# Mutating a nanobody against an Actinomycetes transcription initiation protein

The target is a transcription initiation protein from Actinomycetes, or possibly one domain of it: MPKFLISFPSSAMAGLGEDLEAAAVDSHAVVLDAKRAGVWVFGGAIDESFPPVLVEEDRAVTRGTYPETANIEGGYAIIDAPTFEEALSWAARIAKACRCPQELRVFHDDPQA

The starting nanobody, numbered sequentially rather than by an antibody scheme: DVQLVESGGGLVQPGGSLRLSCAASGFTFSDYIMSWFRQAPGKEREFIGAIGGRSGSTYYAVSEKGRFTISRDNSKNTLYLQMNSLRPEDTAVYYCAAVHLNPFSFLADEYDYWGQGTLVTVSS

Structure prediction before any mutation:
Amino acid sequence: MPKFLISFPSSAMAGLGEDLEAAAVDSHAVVLDAKRAGVWVFGGAIDESFPPVLVEEDRAVTRGTYPETANIEGGYAIIDAPTFEEALSWAARIAKACRCPQELRVFHDDPQA
Amino acid sequence: DVQLVESGGGLVQPGGSLRLSCAASGFTFSDYIMSWFRQAPGKEREFIGAIGGRSGSTYYAVSEKGRFTISRDNSKNTLYLQMNSLRPEDTAVYYCAAVHLNPFSFLADEYDYWGQGTLVTVSS
């Protein structure tokens, strides 16, 4: 079954103010529906209290990121869905609950020729 | 020491009403999203609805539209479930659960604390 990545950056929620708690309640409920439907693999938000690090093959650690990924803090979910259309439906439900558009990406299931 | 203790379950006739309570201790109640679940014999645990810690914002599962009302009293650290127009299929053990309200609540898939449950039997 293909896996999909659903995500939004923390900045997409910056303007919610008092709606933030309602969005949290709604998004948590959508997660529970996804678990009941058997499509939920994992979800959560990146813990911004842990600065990102680059780890080398010898376990040497340097604070920082690749330039392209300097600003990826936000909410992330992985789902198993049988089709792209089903994944779209779940992403739309999460977008409504979180009050912001969701980015939808597909993980490679099988290397393409 | 965190505790969630449900009460108010019992035997009720079809069409009747019942109010469940969940008394919370050991954590800052207003910082937690509180939820009700139920589990009928031989079934998986079913989400009923949730209520936010400070705003009182509520969400209900589609199947429970209009019959159940979730409320909370932060001054008493108590969560409530008012159930009306009860049917035999509402027979279940009812649980309360708590999850911390924070930026990490979005897309979170687990609850931090669960109660032991209270039995509701709807039978003529």

Every structure and binding outcome here comes from computed predictions, not from measurements.

## G53->K and D109->W

Are G53->K in CDR2 and D109->W in CDR3 predicted to be favourable or unfavourable for binding?

Result: Unfavourable. Both mutations add bulk, and together they make the binder more positive. Neither this variant nor the starting design can be placed reliably on the target, so contacts cannot explain the drop.

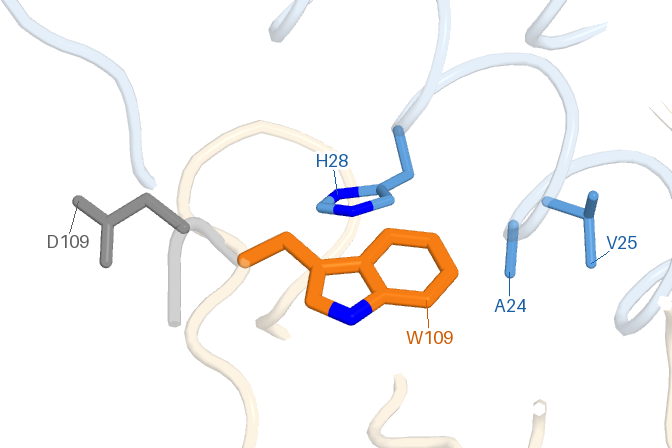
D109->W near target A24, V25 and H28, with the old binder laid onto the new pose, the old side chain gray, the new one orange and target residues blue. In every panel, a dashed line is a polar contact in that particular model; a bond that most other predictions lack is treated as absent in the text.

## V99->I, F106->G and A108->S

Is the CDR3 variant with V99->I, F106->G and A108->S expected to bind worse?

Result: No, about equally. There is still no dependable binding mode, so this says little about losing the aromatic ring at 106. The starting sequence remains the working design.

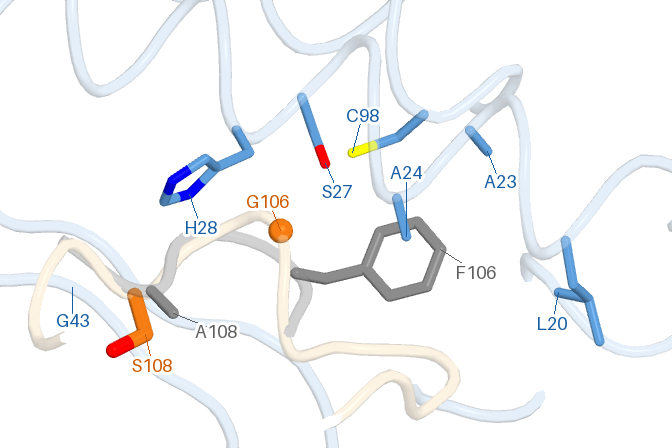
F106->G and A108->S, with target residues including L20, S27, H28 and G43.

## Y59->N and F106->W

Are Y59->N in CDR2 and F106->W in CDR3 predicted to strengthen binding?

Result: Yes. A well-defined complex now appears. The binder's N59 hydrogen-bonds to target D26 and rests against A29, while W106 nestles among target F8, M13, L20, A23, A24, S27 and C98.

A large indole ring plausibly suits this mostly hydrophobic pocket, though the two mutations share the credit. Both enter the working design.

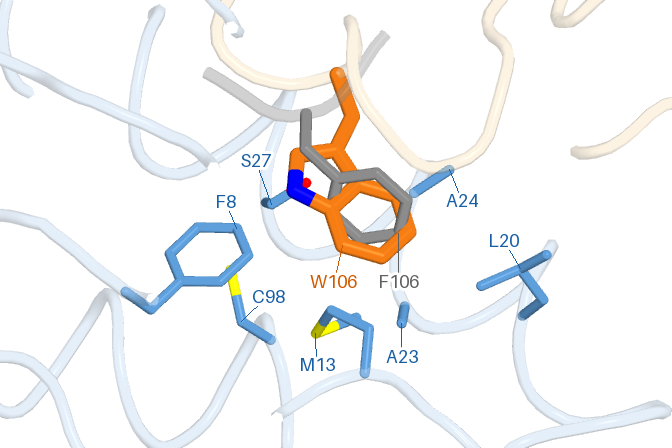
F106->W among target F8, M13, L20, A23, A24, S27 and C98.

## G53->H, N59->Y and P103->Y

Do G53->H, N59->Y and P103->Y give a stronger or weaker predicted binder than the working design?

Result: Much weaker. The binder loses its defined position. Previously, the G53 backbone hydrogen-bonded to target E21, N59 bonded to target D26, and P103 in CDR3 touched target L20. Three larger rings may crowd these spots, but no single one can be blamed.

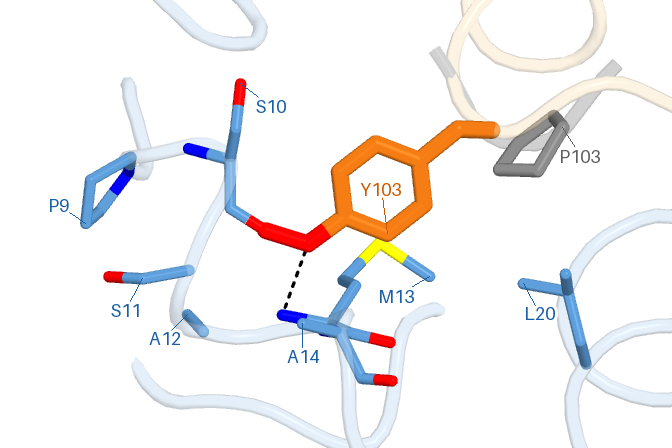
P103->Y beside target residues P9 through A14 and L20.

## S55->L

Which way does the predicted affinity move with S55->L in CDR2?

Result: Upward. Serine hydrogen-bonded to target E21 through both side chain and backbone. Leucine keeps the backbone bond and lies against target E18 and E21, while the binder's G56 and S57 gain hydrogen bonds to E21. The loop seems to settle better around that glutamate. L55 is carried forward.

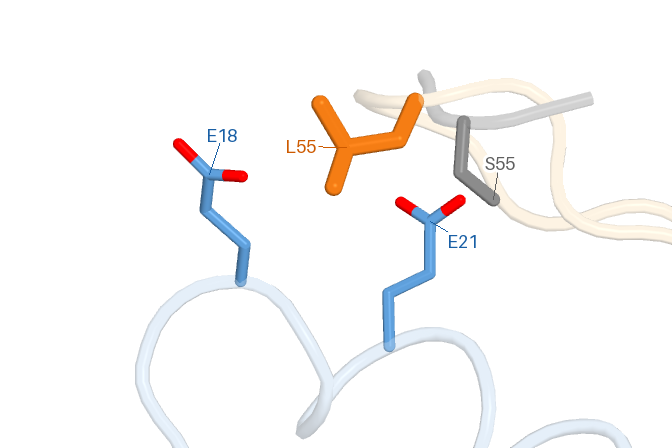
S55->L next to target E18 and E21.

## R54->S and S105->R

After R54->S in CDR2 and S105->R in CDR3, does predicted binding go down?

Result: No, it stays level. Position 54 holds target E21 through its backbone, which serine can do as well. S105 had no consistent partner, and R105 only grazes target H28. Elsewhere, S57 loses its packing against target E21, and D109 its hydrogen bond to target W40. Neither mutation is kept.

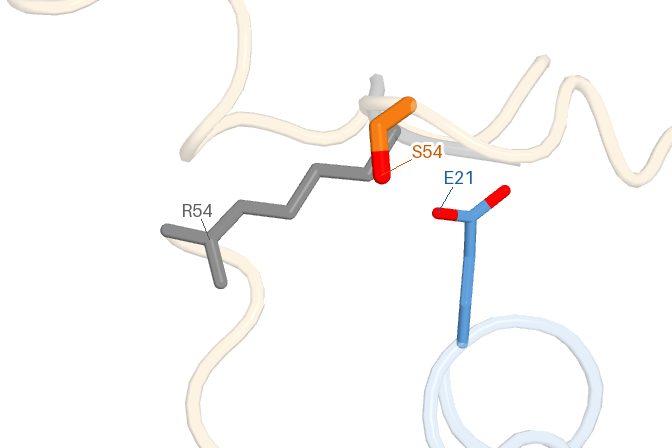
R54->S beside target E21.

## S57->I, N59->Y and L107->F

Is combining S57->I, N59->Y and L107->F favourable or unfavourable for modelled binding?

Result: Unfavourable. I57 lacks the hydroxyl that bonded to target E21, and Y59 bonds to target D33 instead of D26. In CDR3, F107 keeps leucine's contacts with target W40, G43, G44, G75 and Y76 and adds F8 and I94. The altered polar contacts may outweigh that extra packing, or the ring may fit poorly.

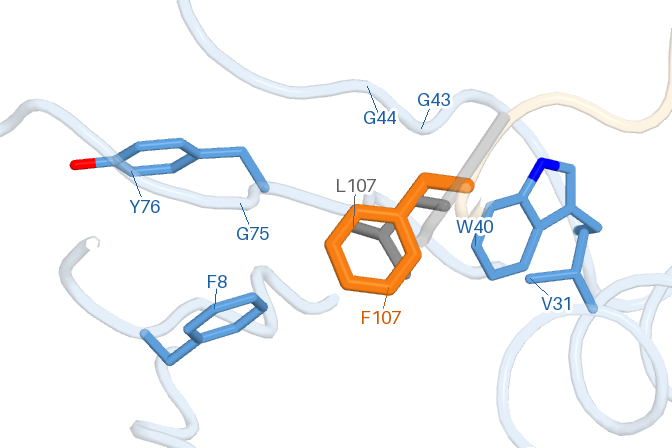
L107->F among target F8, V31, W40, G43, G44, G75 and Y76.

## D109->T

Is the D109->T variant expected to bind the target worse?

Result: No, about equally. This CDR3 aspartate formed a salt bridge with target K35 and a hydrogen bond with W40. Threonine still touches both, hydrogen-bonds to K35 and reaches target V31, which may offset the lost charge pairing. The working design keeps D109.

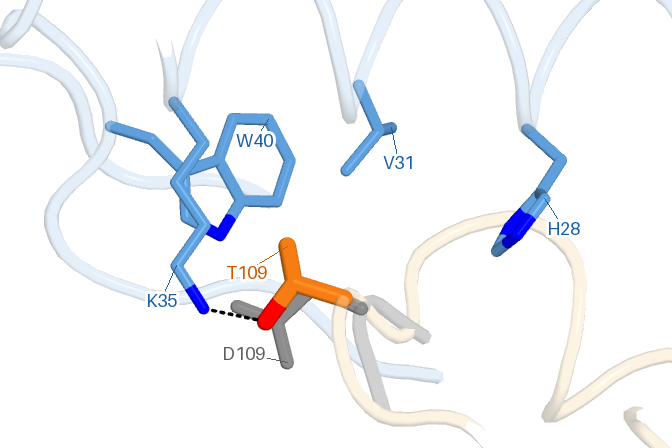
D109->T with target H28, V31, K35 and W40.

## F104->V

Is F104->V in CDR3 predicted to strengthen binding?

Result: No, it is probably neutral. Phenylalanine leaned on target A45, whereas the smaller valine makes no lasting contact. That bit of packing apparently contributes little. F104 stays.

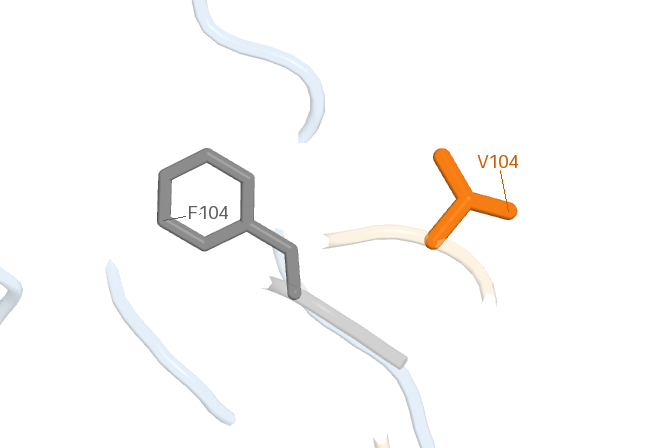
F104->V, with the old binder laid onto the new pose and no target residue close enough to draw.

## L55->V and W106->F

Is the variant with L55->V and W106->F a stronger or weaker predicted binder than the working design?

Result: Neither, about on par. V55 loses target E18 but keeps its backbone bond to E21. F106 occupies tryptophan's pocket, touching target M13, L20, A23, A24, S27 and C98. Target F8 now meets the binder's L107 instead, and L107 also gains a backbone bond to target G44.

A smaller aromatic seems adequate in this setting, but the variant is not adopted.

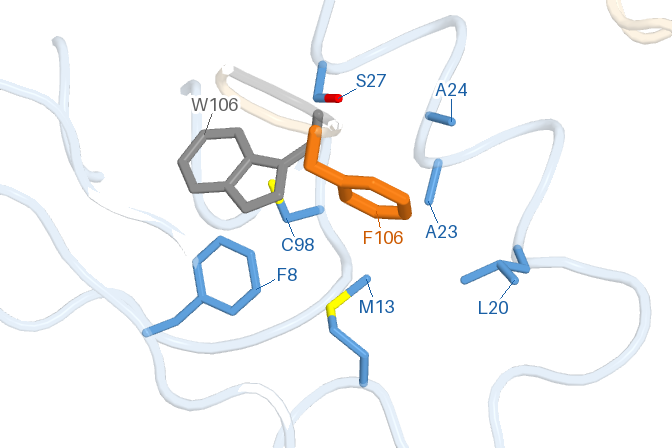
W106->F among target F8, M13, L20, A23, A24, S27 and C98.

## F104->Y

In which direction does F104->Y move the computed affinity?

Result: Nowhere; it stays put. Where phenylalanine rested on target A45, tyrosine merely brushes S10, A45 and E48, and its hydroxyl finds no steady partner. Position 104 again looks peripheral, and the working design is unchanged.

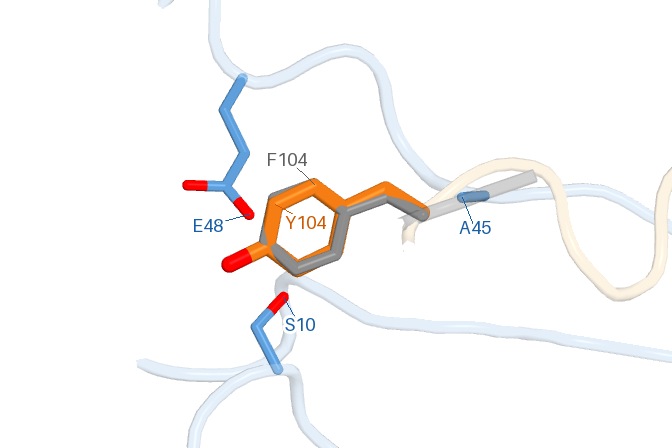
F104->Y near target S10, A45 and E48.

## G52->N, L55->N and W106->L

With G52->N, L55->N and W106->L, does predicted binding fall?

Result: Yes, sharply. No reliable complex remains. G52 sat just within reach of target E21 and V25, L55 lay against target E18 and E21, and W106 filled the pocket by target M13. A side chain at 52 might crowd CDR2, and leucine might underfill the pocket, but these effects cannot be separated.

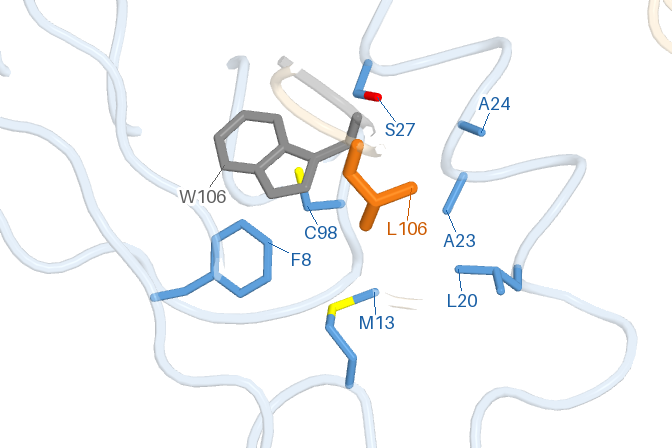
W106->L with target residues including F8, M13, S27 and C98.

## L55->N and L107->T

Are L55->N and L107->T expected to be favourable or unfavourable for binding?

Result: Unfavourable. N55 stays on target E21 and bonds to the E18 backbone, although the binder's S57 loses its side-chain bond to E21. Leucine at 107 spanned target W40, G43, G44, G75 and Y76; threonine holds only G44, adding a hydrogen bond there. Lost hydrophobic packing is a plausible cause, though N55 may contribute.

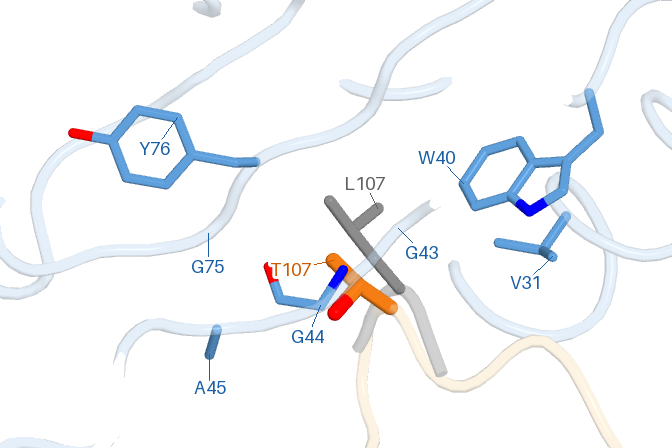
L107->T with target residues including W40, G44, G75 and Y76.

## L101->E, S105->R and A108->S

Is the CDR3 variant with L101->E, S105->R and A108->S predicted to bind worse?

Result: No, far better. The backbone hydrogen bond to target H28 passes from position 108 to R105, leaving S108 in only light contact. P103 gains packing against target M13, and L107 against target F8, so the loop may be better seated.

The contacts do not fully explain so large a gain. E101 replaces leucine's packing against target E21 with a nearby like charge, and the binder's D109 and Y111 lose hydrogen bonds. All three mutations join the working design.

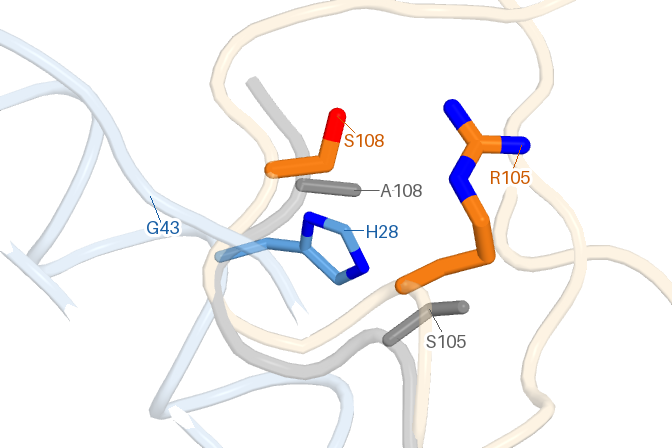
A108->S and S105->R near target H28 and G43.

## S108->F and D109->L

Are S108->F and D109->L expected to strengthen binding?

Result: No, they are predicted to weaken it greatly. Like serine, F108 only skims target H28 and G43, so its bulk buys little. L109 touches target V31, L32 and K35 but gives up the salt bridge and W40, and L107 loses target F8. Since threonine was tolerated at 109, lost charge alone is an unlikely explanation; losing all polar bonding there, or enlarging 108, may matter more.

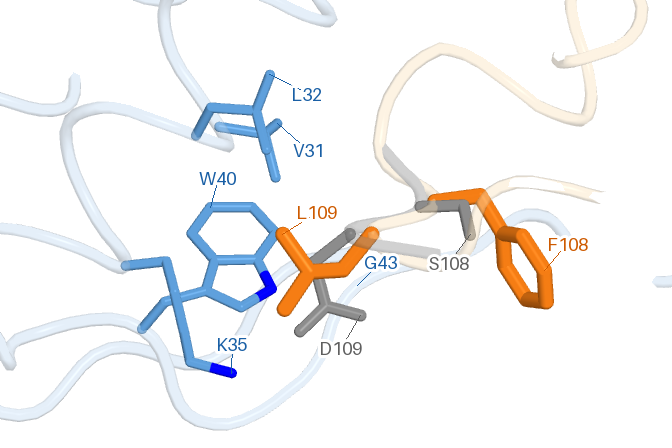
D109->L and S108->F with target V31, L32, K35, W40 and G43.

## R54->S and F104->M

Do R54->S and F104->M make the modelled binder stronger or weaker?

Result: Neither; it is about level with the working design. S54 keeps the backbone bond to target E21 and adds one from its hydroxyl. M104 lies against target A45 and D47, where phenylalanine was only grazing A45. Extra contacts at these tolerant positions bring no clear benefit, and neither mutation is kept.

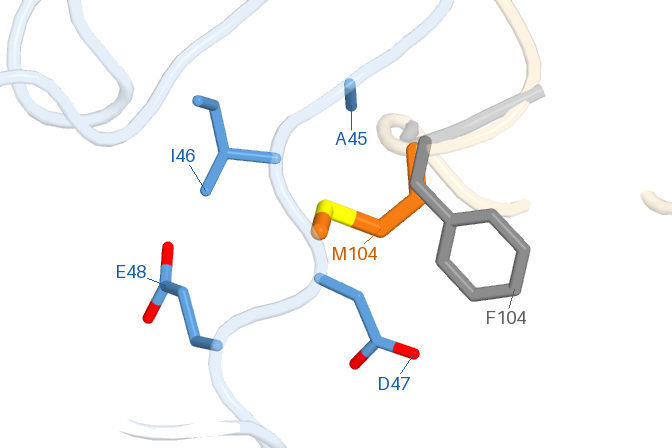
F104->M beside target A45, I46, D47 and E48.

## L107->I

Where does the predicted affinity go with L107->I?

Result: Downward. Isoleucine keeps target F8, G75 and Y76 and trades G43 for G44, while the binder's S108 gains a backbone bond to target H28. With such similar contacts, shape is the likelier explanation: branching next to the backbone may suit this glycine-lined surface less well.

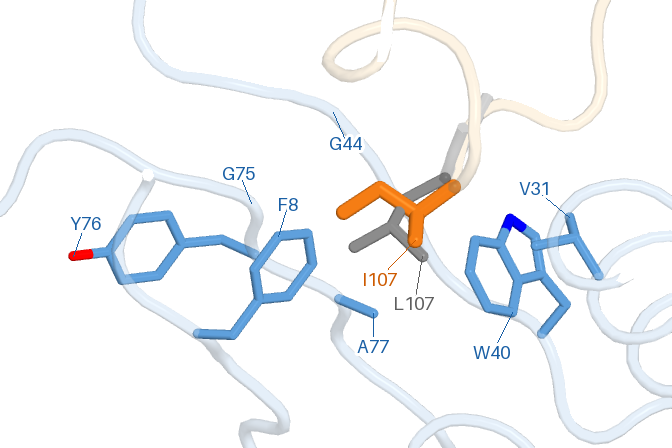
L107->I among target residues including F8, G44, G75 and Y76.

## T58->F

After T58->F in CDR2, does computed binding go down?

Result: Yes, a long way. Threonine made only glancing contact with target V25 and D26, yet with phenylalanine the binder has no dependable placement. The ring may not fit beside the target helix, or it may distort CDR2. A lightly contacting position does not necessarily have room to spare.

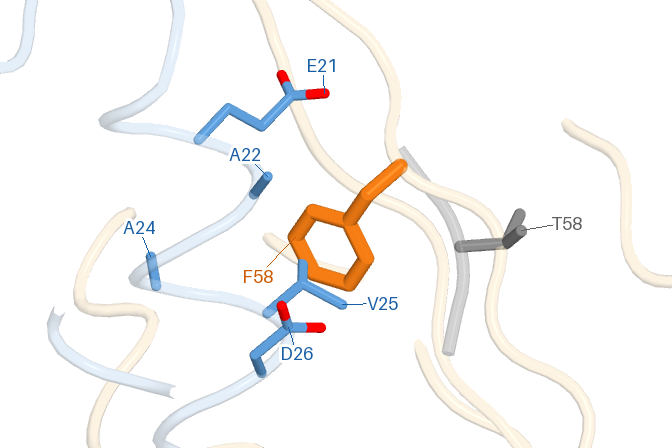
T58->F near target E21, A22, A24, V25 and D26, with the variant laid onto the earlier design's pose.

## L55->H, S57->R and W106->D

Are L55->H, S57->R and W106->D favourable or unfavourable for predicted binding?

Result: Strongly unfavourable. The complex is no longer well defined. L55 and S57 helped grip target E21, and W106 sat among target M13, L16, L20 and their neighbours. Burying aspartate's charge in that hydrophobic pocket should be costly, though the CDR2 mutations may also do harm.

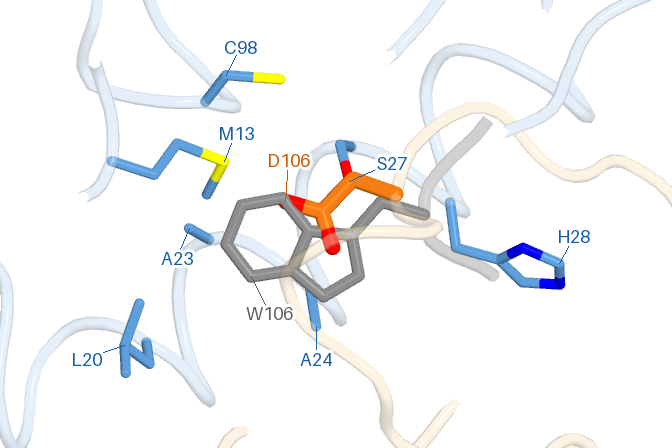
W106->D with target M13, L20, A23, A24, S27, H28 and C98.

## The final design

The best design carries S55->L, Y59->N, L101->E, S105->R, F106->W and A108->S. It is predicted to bind far better than the start, with a confidently modelled interface.

Its sequence: DVQLVESGGGLVQPGGSLRLSCAASGFTFSDYIMSWFRQAPGKEREFIGAIGGRLGSTNYAVSEKGRFTISRDNSKNTLYLQMNSLRPEDTAVYYCAAVHENPFRWLSDEYDYWGQGTLVTVSS

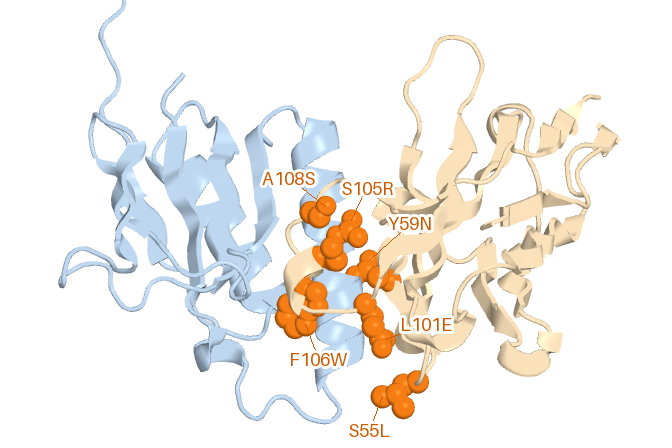
The whole final complex, with the target pale blue, the binder pale orange and side chains that differ from the start as orange spheres.

## What this target wants from a binder

The predictions favour two adjacent hydrophobic anchors in CDR3. Position 106 suits an aromatic, tryptophan or apparently phenylalanine, in the pocket around target M13, L20 and C98. Position 107 prefers leucine against target F8, G75 and Y76. Around them, E101, R105 and S108 are favoured as a set, and 109 suits aspartate or threonine, either able to bond to target K35.

In CDR2, the models favour a backbone that wraps target E21 from positions 53 to 57, with S57 adding a side-chain bond and N59 reaching target D26. The binder's I33, F37, F47 and Y111 add packing along the same target helix, though they were never varied. Positions 54 and 104 tolerate the substitutions tried.

The predictions argue against a bulky ring at 58 and even the conservative isoleucine at 107. With less certainty, because these mutations came in groups, they also disfavour replacing the glycines at 52 and 53, a non-aromatic residue at 106, and large hydrophobic side chains at 108 and 109.